The target is a DUF3806 domain-containing protein from Prauserella shujinwangii, possibly just one domain of it: MSAGDMASAMRDRAGSFVAAQAAAGRSFTWEPAEVSRLDGVIEAFVRAEPDSAAEHDMVMSMGSYLGELLVAQAGGRWSYDQESSAATVLLPNGLVAYPHNKVAKRLHHGGDHSLFSYFWYATTRQLLPGSASRDCA

The starting design is a 75-residue minibinder: MSKEELKKMLREFMKAFYKQIKKIFPDSDERRSFMKGFVRNFAEDYGNEFDEDEIMKLAEEFLDEIMEEDEEEYD

Computed backbone of the complex, before any changes:
């Protein structure tokens, strides 16, 4: 699958998240600041005791939305990891993000896997000593 | 990367990041909770080279030190 096809598919799935939230009375934009609201959405979702199909839909839709916010904030791009059969976001700071996996972890493992904390980490990773400077070699 | 290089990198990064989140989270309990979530991502990022649980223990020690220094400086 080409990078352009992946990006289009992820935008469409992210749109499904926005539409589902709108149907529930919650308006989401495409501004990166929306990321701070995602942990609350997961908390409400878990309280509703979703079945496995609903969990899968949330992982795919919210994960794609999270990835779109990473692209918007950090300038990364969608790609595909053949080995894990997973969509990724390649960030300029060298991080390969797996946003669907991060949503799944938040859903199943709770507060240590805050999506807001992850977004901050992912968009500030280039400030780690040696990570960005080692990349120029 | 050596373990000592990782420790130095983690400490320096946590100090810098803590200063930024003080502007966002005036409550120290909220800051601690946010920092723990943040360092979990660091531990996962470097968990292939180092033991993730060991990194988390180290990060919690550094966080305690950083928060104690902050209280003494009145910044």
């Amino acid at each position: 699958m080409s990078a352009g096809d992946m990006a289009s598919a992820m935008r469409d799935r992210a749109g499904s998240f926005v539409a589902a939230q709108a149907a529930a009375g919650r308006s989401f934009t495409w501004e990166p600041a929306e990321v701070s609201r995602l942990d609350g959405v997961i908390e409400a979702f878990v309280r509703a005791e979703p079945d496995s199909a609903a969990e899968h839909d949330m992982v795919m839709s919210m994960g794609s939305y999270l990835g779109e916010l990473l692209v918007a904030q950090a300038g990364g791009r969608w790609s595909y990891d053949q080995e894990s059969s997973a969509a990724t976001v390649l960030l300029p700071n060298g991080l390969v993000a797996y946003p669907h996996n991060k949503v799944a972890k938040r859903l199943h493992h709770g507060g240590d896997h805050s999506l807001f904390s992850y977004f901050w980490y992912a968009t500030t990773r280039q400030l780690l000593p040696g990570s960005a400077s080692r990349d120029c070699a | 990367m050596s373990k000592e290089e990782l420790k130095k990198m983690l400490r320096e990064f946590m100090k810098a990041f803590y200063k930024q989140i003080k502007k966002i989270f005036p409550d120290s309990d909220e800051r601690r909770s946010f920092m723990k979530g943040f360092v979990r991502n660091f531990a996962e990022d470097y968990g292939n080279e180092f033991d993730e649980d060991e990194i988390m223990k180290l990060a919690e020690e550094f966080l305690d030190e950083i928060m104690e220094e902050d209280e003494e400086e009145y910044d």

The site is largely helical, with a run of aromatic target residues (F116, Y118, W120 and Y121), the charged K102, K105 and R125, and loops carrying D112 and L128. The binder meets it with two helices. The first contributes hydrophobic side chains, while the second mixes phenylalanines with polar and charged residues. All structures and outcomes here are computed predictions, and none has been tested experimentally.

Each mutant is built on the working design, the best one so far, and compared with it. Binding after D45W is predicted to be weaker. On the binder's second helix, D45 hydrogen bonds to the target's Y121 and forms a salt bridge with its R125. Tryptophan cannot supply that negative charge, but the mutant's placement on the target is too uncertain to say what the new ring does.

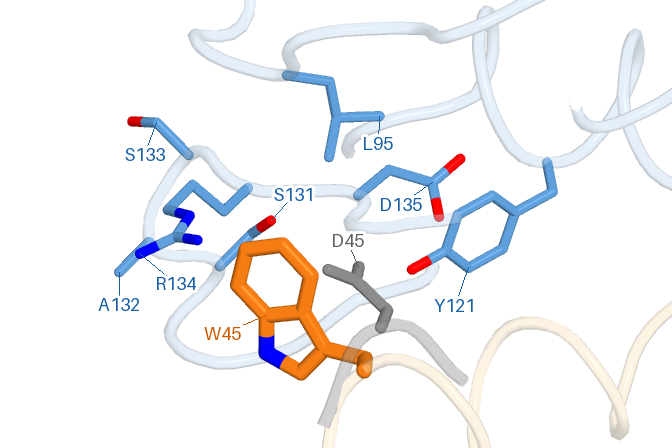
D45W, with the old side chain in gray, the new one in orange and target residues, including Y121 and R134, in blue. Throughout, dashed lines are the polar contacts of just the one model drawn; a bond that most other predictions lack is treated as absent in the text.

The double mutation F17V and F34Y probably makes little difference to binding. On the first helix, F17 rests against the target's W120, which the shorter valine only grazes. On the second, F34 contacts the target's F116, S117 and W120, while tyrosine keeps just F116. The contacts don't explain why these losses are tolerated, and neither mutation is kept.

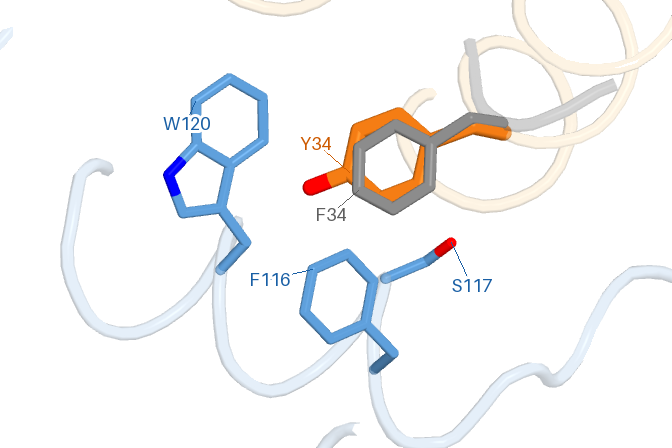
F34Y beside the target's F116, S117 and W120.

For D45E, the prediction is that it helps binding. Glutamate keeps the hydrogen bond to the target's Y121 and the salt bridge with R125, and its side chain now lies along R125 instead of Y121. The extra methylene may let the same charge reach its partners more comfortably. D45E joins the working design.

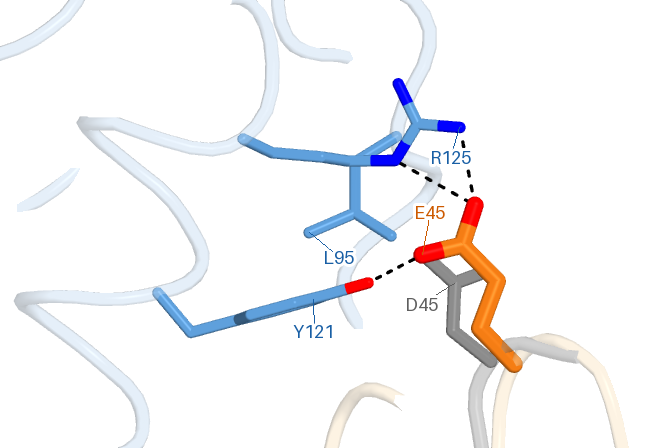
D45E with the target's L95, Y121 and R125.

Predicted binding after F13L is stronger. F13, on the first helix, touches the target's Y121 and L128, whereas leucine settles against T124, R125 and L128. Further along the binder, F17 and I21 pick up the target's F116 and Q20 picks up W120, although M9, I24 and F34 give up some contact. The smaller side chain may let the whole helix sit better. F13L is carried forward.

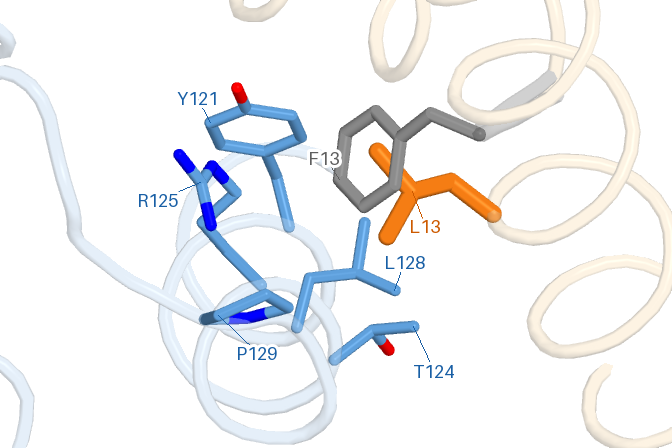
F13L among the target's Y121, T124, R125 and L128.

Together, A16N and N41D probably impair binding severely. A16, on the first helix, brushes the target's T124, and asparagine finds no lasting partner. N41, on the second, lies against the target's Y118 and Y121. Aspartate keeps those contacts and adds a salt bridge to K102 and a hydrogen bond to the Y118 backbone, while the binder's L13 and F38 lose T124. Burying a charge beside aromatic rings may cost more than the new bonds repay, but either mutation could be responsible.

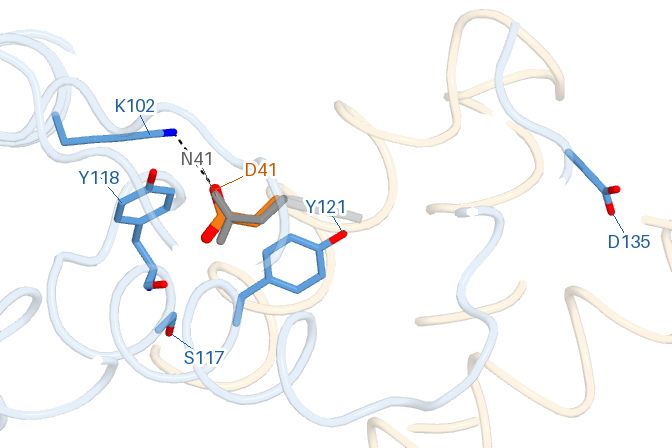
N41D with the target's K102, Y118 and Y121.

In the modelling, M9F hurts binding badly. M9, early in the first helix, touches the target's L128, and phenylalanine reaches R125 as well. However, the binder's L13 loses T124 and R125, and F17 trades F116 for T124. The rigid ring seems to unsettle its neighbours, and new contacts at F34 evidently don't compensate.

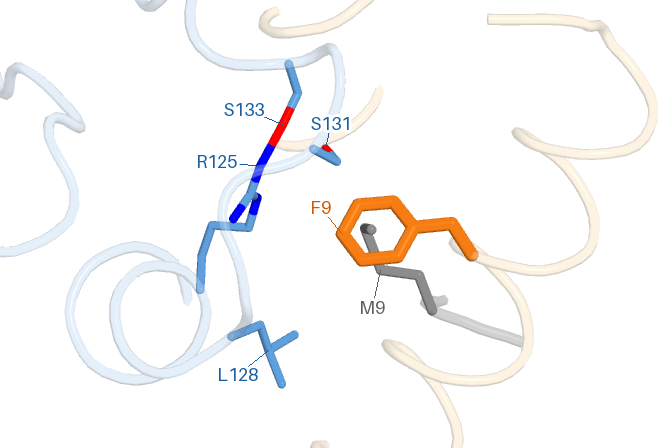
M9F next to the target's R125 and L128.

Binding after F34L and G37A is expected to be much stronger. Both sit on the second helix. Leucine gives up the contact F34 has with the target's S114 but retains F116 and the backbone hydrogen bond to S117. G37 only skims the target's D112 and S117, whereas alanine's methyl group rests on D112. Alanine also favors a helix more than glycine does, so it may steady the binder while filling a small gap. The credit can't be divided, and both mutations enter the working design.

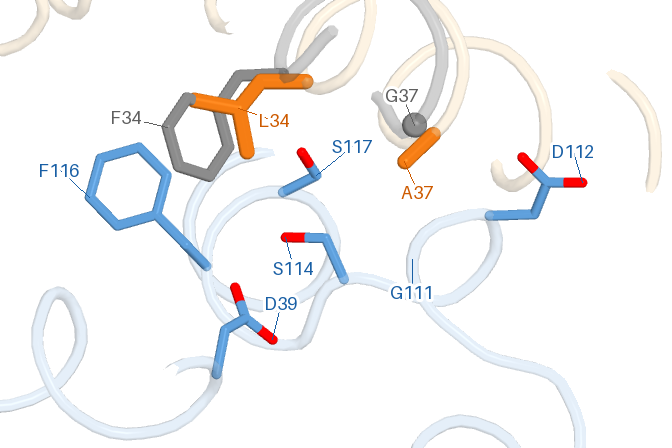
F34L and G37A with the target's D112, S114, F116 and S117.

F38L probably impairs binding. In the middle of the second helix, F38 sits against the target's Y121, and leucine touches both Y121 and W120. The first helix rearranges too: L13 leaves the target's T124 and R125 for W120, and Q20 loses W120. The phenyl ring may be needed to hold the neighbouring side chains in place.

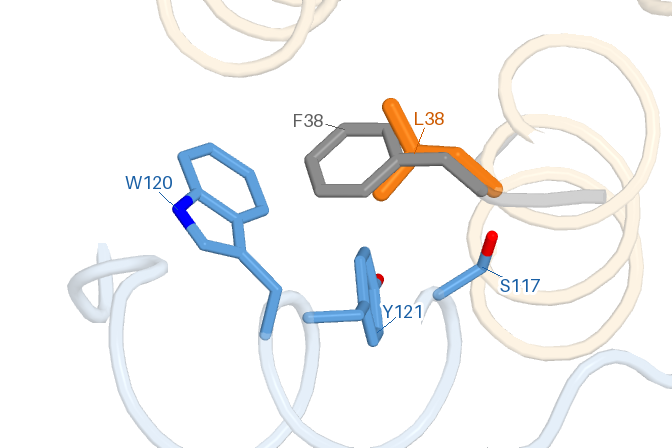
F38L facing the target's S117, W120 and Y121.

The prediction for F25L is that it neither helps nor hurts binding. F25, in the loop after the first helix, touches the target's F116, and leucine makes no consistent contact. Several other binder residues already surround F116, which may make this one dispensable. The working design keeps F25.

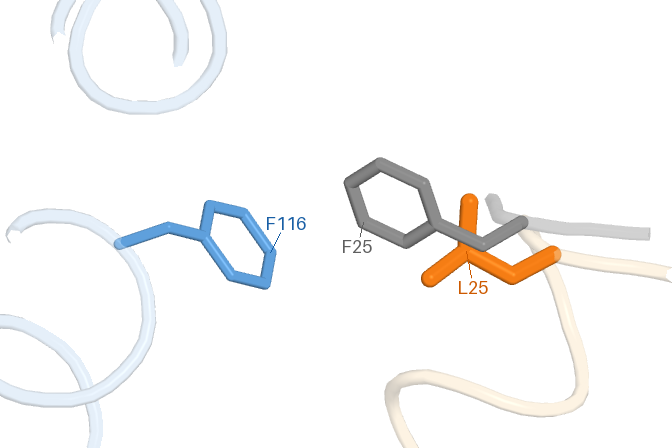
F25L near the target's F116.

Computed binding after A37R is much weaker. Arginine might seem a natural partner for the target's D112, which A37 touches, but no salt bridge forms. It instead hydrogen bonds to the backbone of the target's G111 and leans on S114, while the binder's F17 loses S117. There is likely too little room here for such a long side chain.

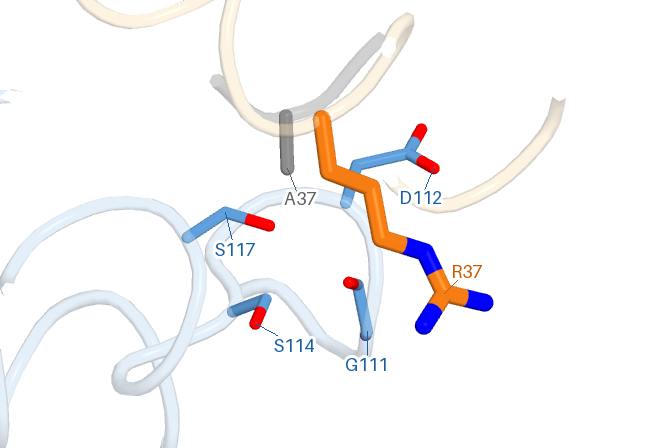
A37R by the target's G111, D112 and S114.

L13Y probably impairs binding by a wide margin. Tyrosine keeps leucine's contacts with the target's R125 and L128 but exchanges T124 for Y121, and the binder's Y46 loses a hydrogen bond to R125. The original phenylalanine also touched Y121 and also fared worse than leucine, which suggests that an aromatic ring fits this spot poorly.

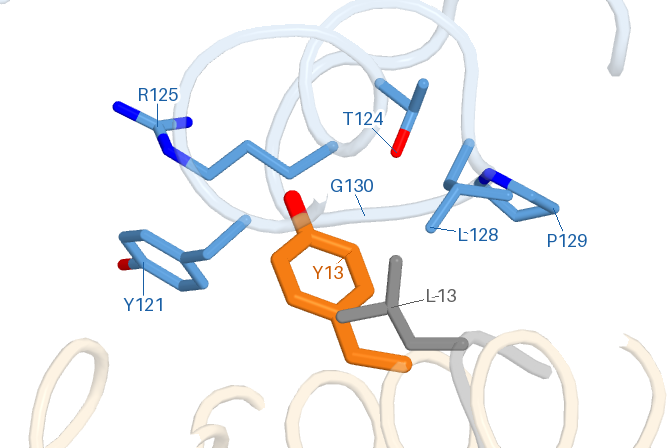
L13Y among the target's Y121, T124, R125 and L128.

When A37L is modelled, it hurts binding greatly. Leucine touches the target's D112 just as alanine does, but the damage shows elsewhere. The binder's L34 loses its backbone hydrogen bond to S117, F17 loses S117 too, and E45 no longer lies along R125. The added bulk plausibly props the second helix away from the target.

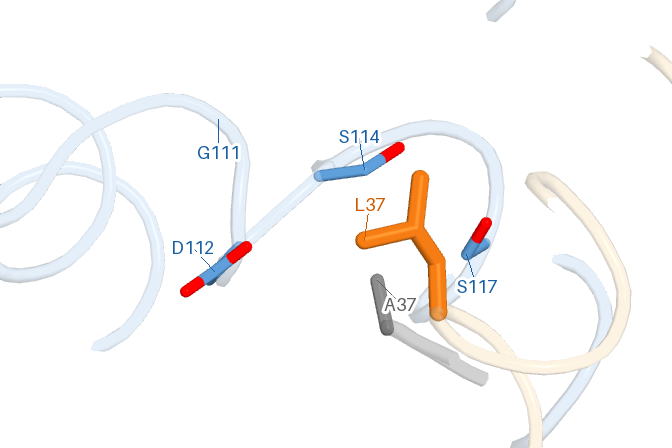
A37L with the target's D112, S114 and S117.

Binding after N48S is predicted to be about the same. N48, far along the second helix, has only a glancing contact with the target's R134, and serine has no regular partner. This position appears to lie at the rim of the interface, with little to lose. The mutation is not adopted.

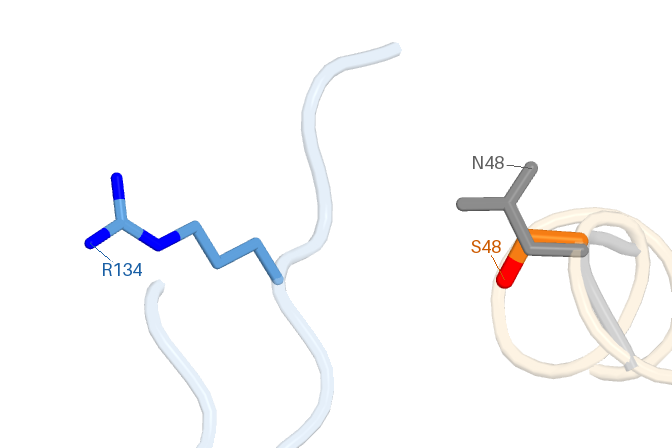
N48S near the target's R134.

E45L probably impairs binding sharply. Leucine can make neither the hydrogen bond to the target's Y121 nor the salt bridge to R125, and touches S131 instead. The binder's L13 also slips off T124 and R125, and F42 off Y121. Since tryptophan also fared worse than an acid here, the position seems to call for a carboxylate.

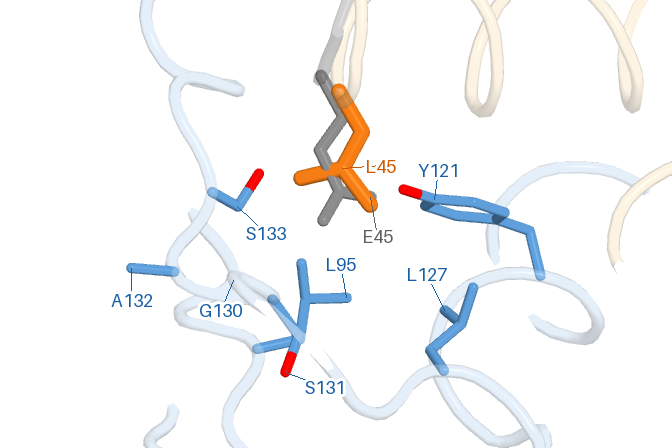
E45L with the target's Y121 and S131.

Modelled as a pair, Q20E and I24Y hurt binding. Late in the first helix, Q20 lies against the target's W120 and I24 against its F116, and neither replacement holds a stable contact. A charged glutamate may prefer water to the tryptophan ring, and tyrosine may not fit where isoleucine does, but their effects can't be separated.

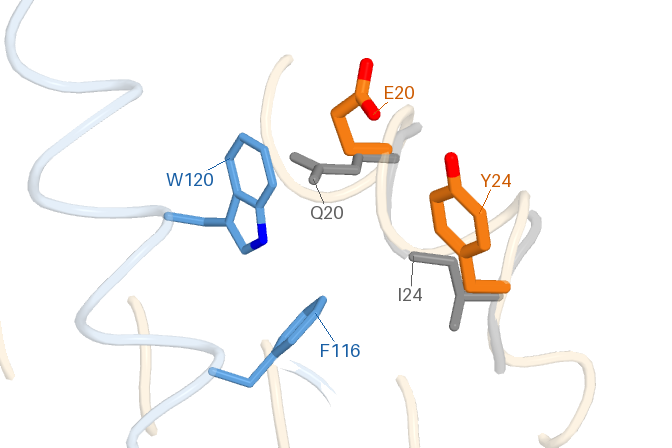
Q20E and I24Y opposite the target's F116 and W120.

Expected binding after A37D is weaker. Aspartate keeps contact with the target's D112, adds S114 and hydrogen bonds to the S114 backbone, while the binder's R40 gains a hydrogen bond to the D112 backbone. But the mutation also puts two negative charges close together, and repulsion from D112 may outweigh the gains. The predicted loss is smaller than with the bulkier arginine or leucine.

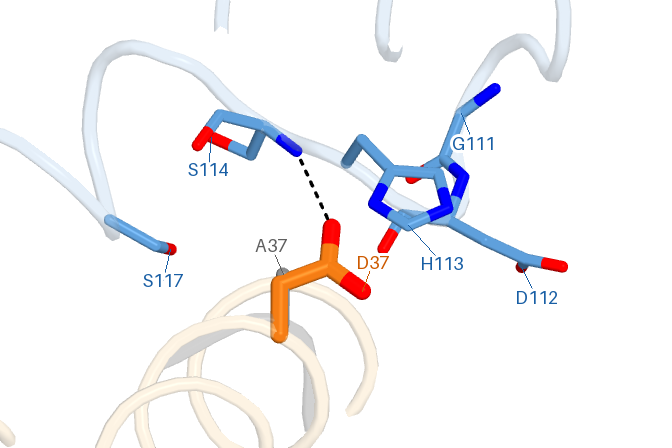
A37D beside the target's D112 and S114.

F38N probably impairs binding a great deal. Asparagine gives up phenylalanine's contact with the target's Y121 and hydrogen bonds to the backbone of S117 instead. A small polar group seems a poor substitute in these aromatic surroundings, and it costs more than leucine, which at least remains hydrophobic.

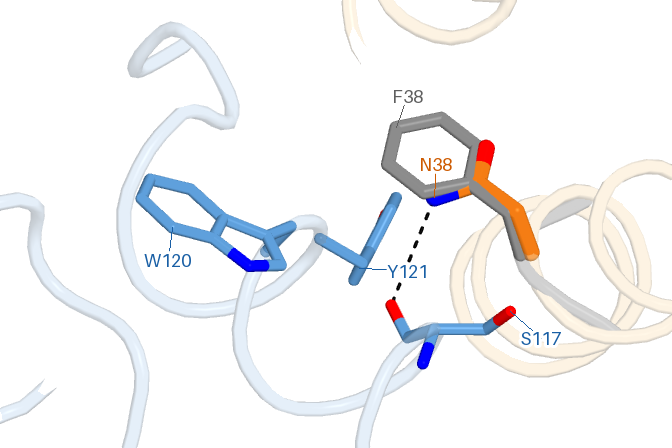
F38N with the target's S117, W120 and Y121.

By prediction, Y46F neither helps nor hurts binding. Y46, on the second helix, hydrogen bonds to the target's R125. Without the hydroxyl, the ring makes only light contact with the target's Y121, R125 and R134. That bond may matter little while the binder's E45 is paired with R125. Y46 stays in the working design.

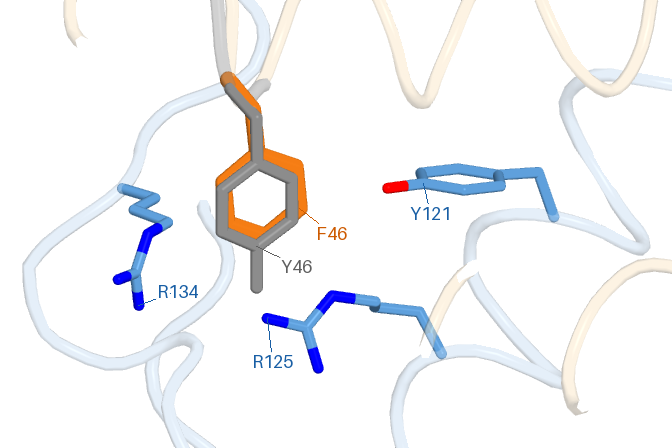
Y46F near the target's Y121, R125 and R134.

Binding after A37S and F38I is predicted to be much weaker. Serine keeps alanine's contact with the target's D112, adds S114 and hydrogen bonds to the backbone of both. Isoleucine spreads from the target's Y121 to S117 and W120. Yet, as with F38L, the binder's L13 leaves T124 and R125, and Q20 leaves W120. The resemblance hints that losing the phenyl ring is part of the problem, though serine isn't tested alone.

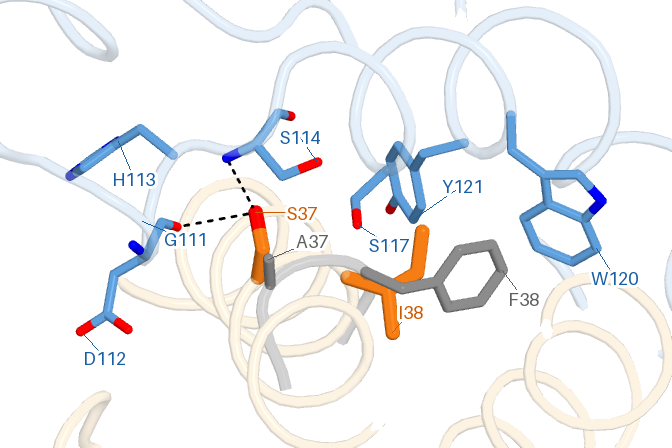
A37S and F38I with the target's D112, S114, W120 and Y121.

The best design overall carries F13L, F34L, G37A and D45E. It is predicted to bind far better than the starting design, with a confidently modelled interface: MSKEELKKMLRELMKAFYKQIKKIFPDSDERRSLMKAFVRNFAEEYGNEFDEDEIMKLAEEFLDEIMEEDEEEYD

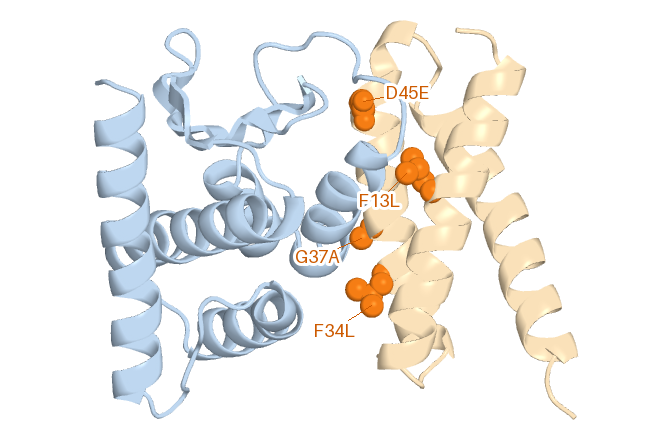
The final complex, with the target in pale blue, the binder in pale orange and the side chains that differ from the start as orange spheres.

For this target, the predictions favor a well-fitted hydrophobic face with an acidic anchor. On the binder's first helix, they favor flexible methionine at 9 and leucine at 13 against the target's L128 and, for L13, T124 and R125, with aromatic rings to be avoided at both positions. The binder's F17, Q20, I21 and I24 cover the target's F116 and W120, and changing Q20 and I24 together is costly.

On the second helix, the predictions favor leucine at 34 combined with alanine at 37, where the binder passes close to the target's D112 and where bulk or charge does poorly. Position 38 prefers phenylalanine against the target's Y121, and position 45 an acid, ideally glutamate, to engage Y121 and R125. The binder's N41 and E44 hold the target's K102, and the only mutant with an acid at 41, a double one, fares badly. Positions 25, 46 and 48 tolerate the modest changes tried. Throughout, the predictions favor preserving the fit of both helices over adding a local bond or a larger side chain that displaces its neighbours.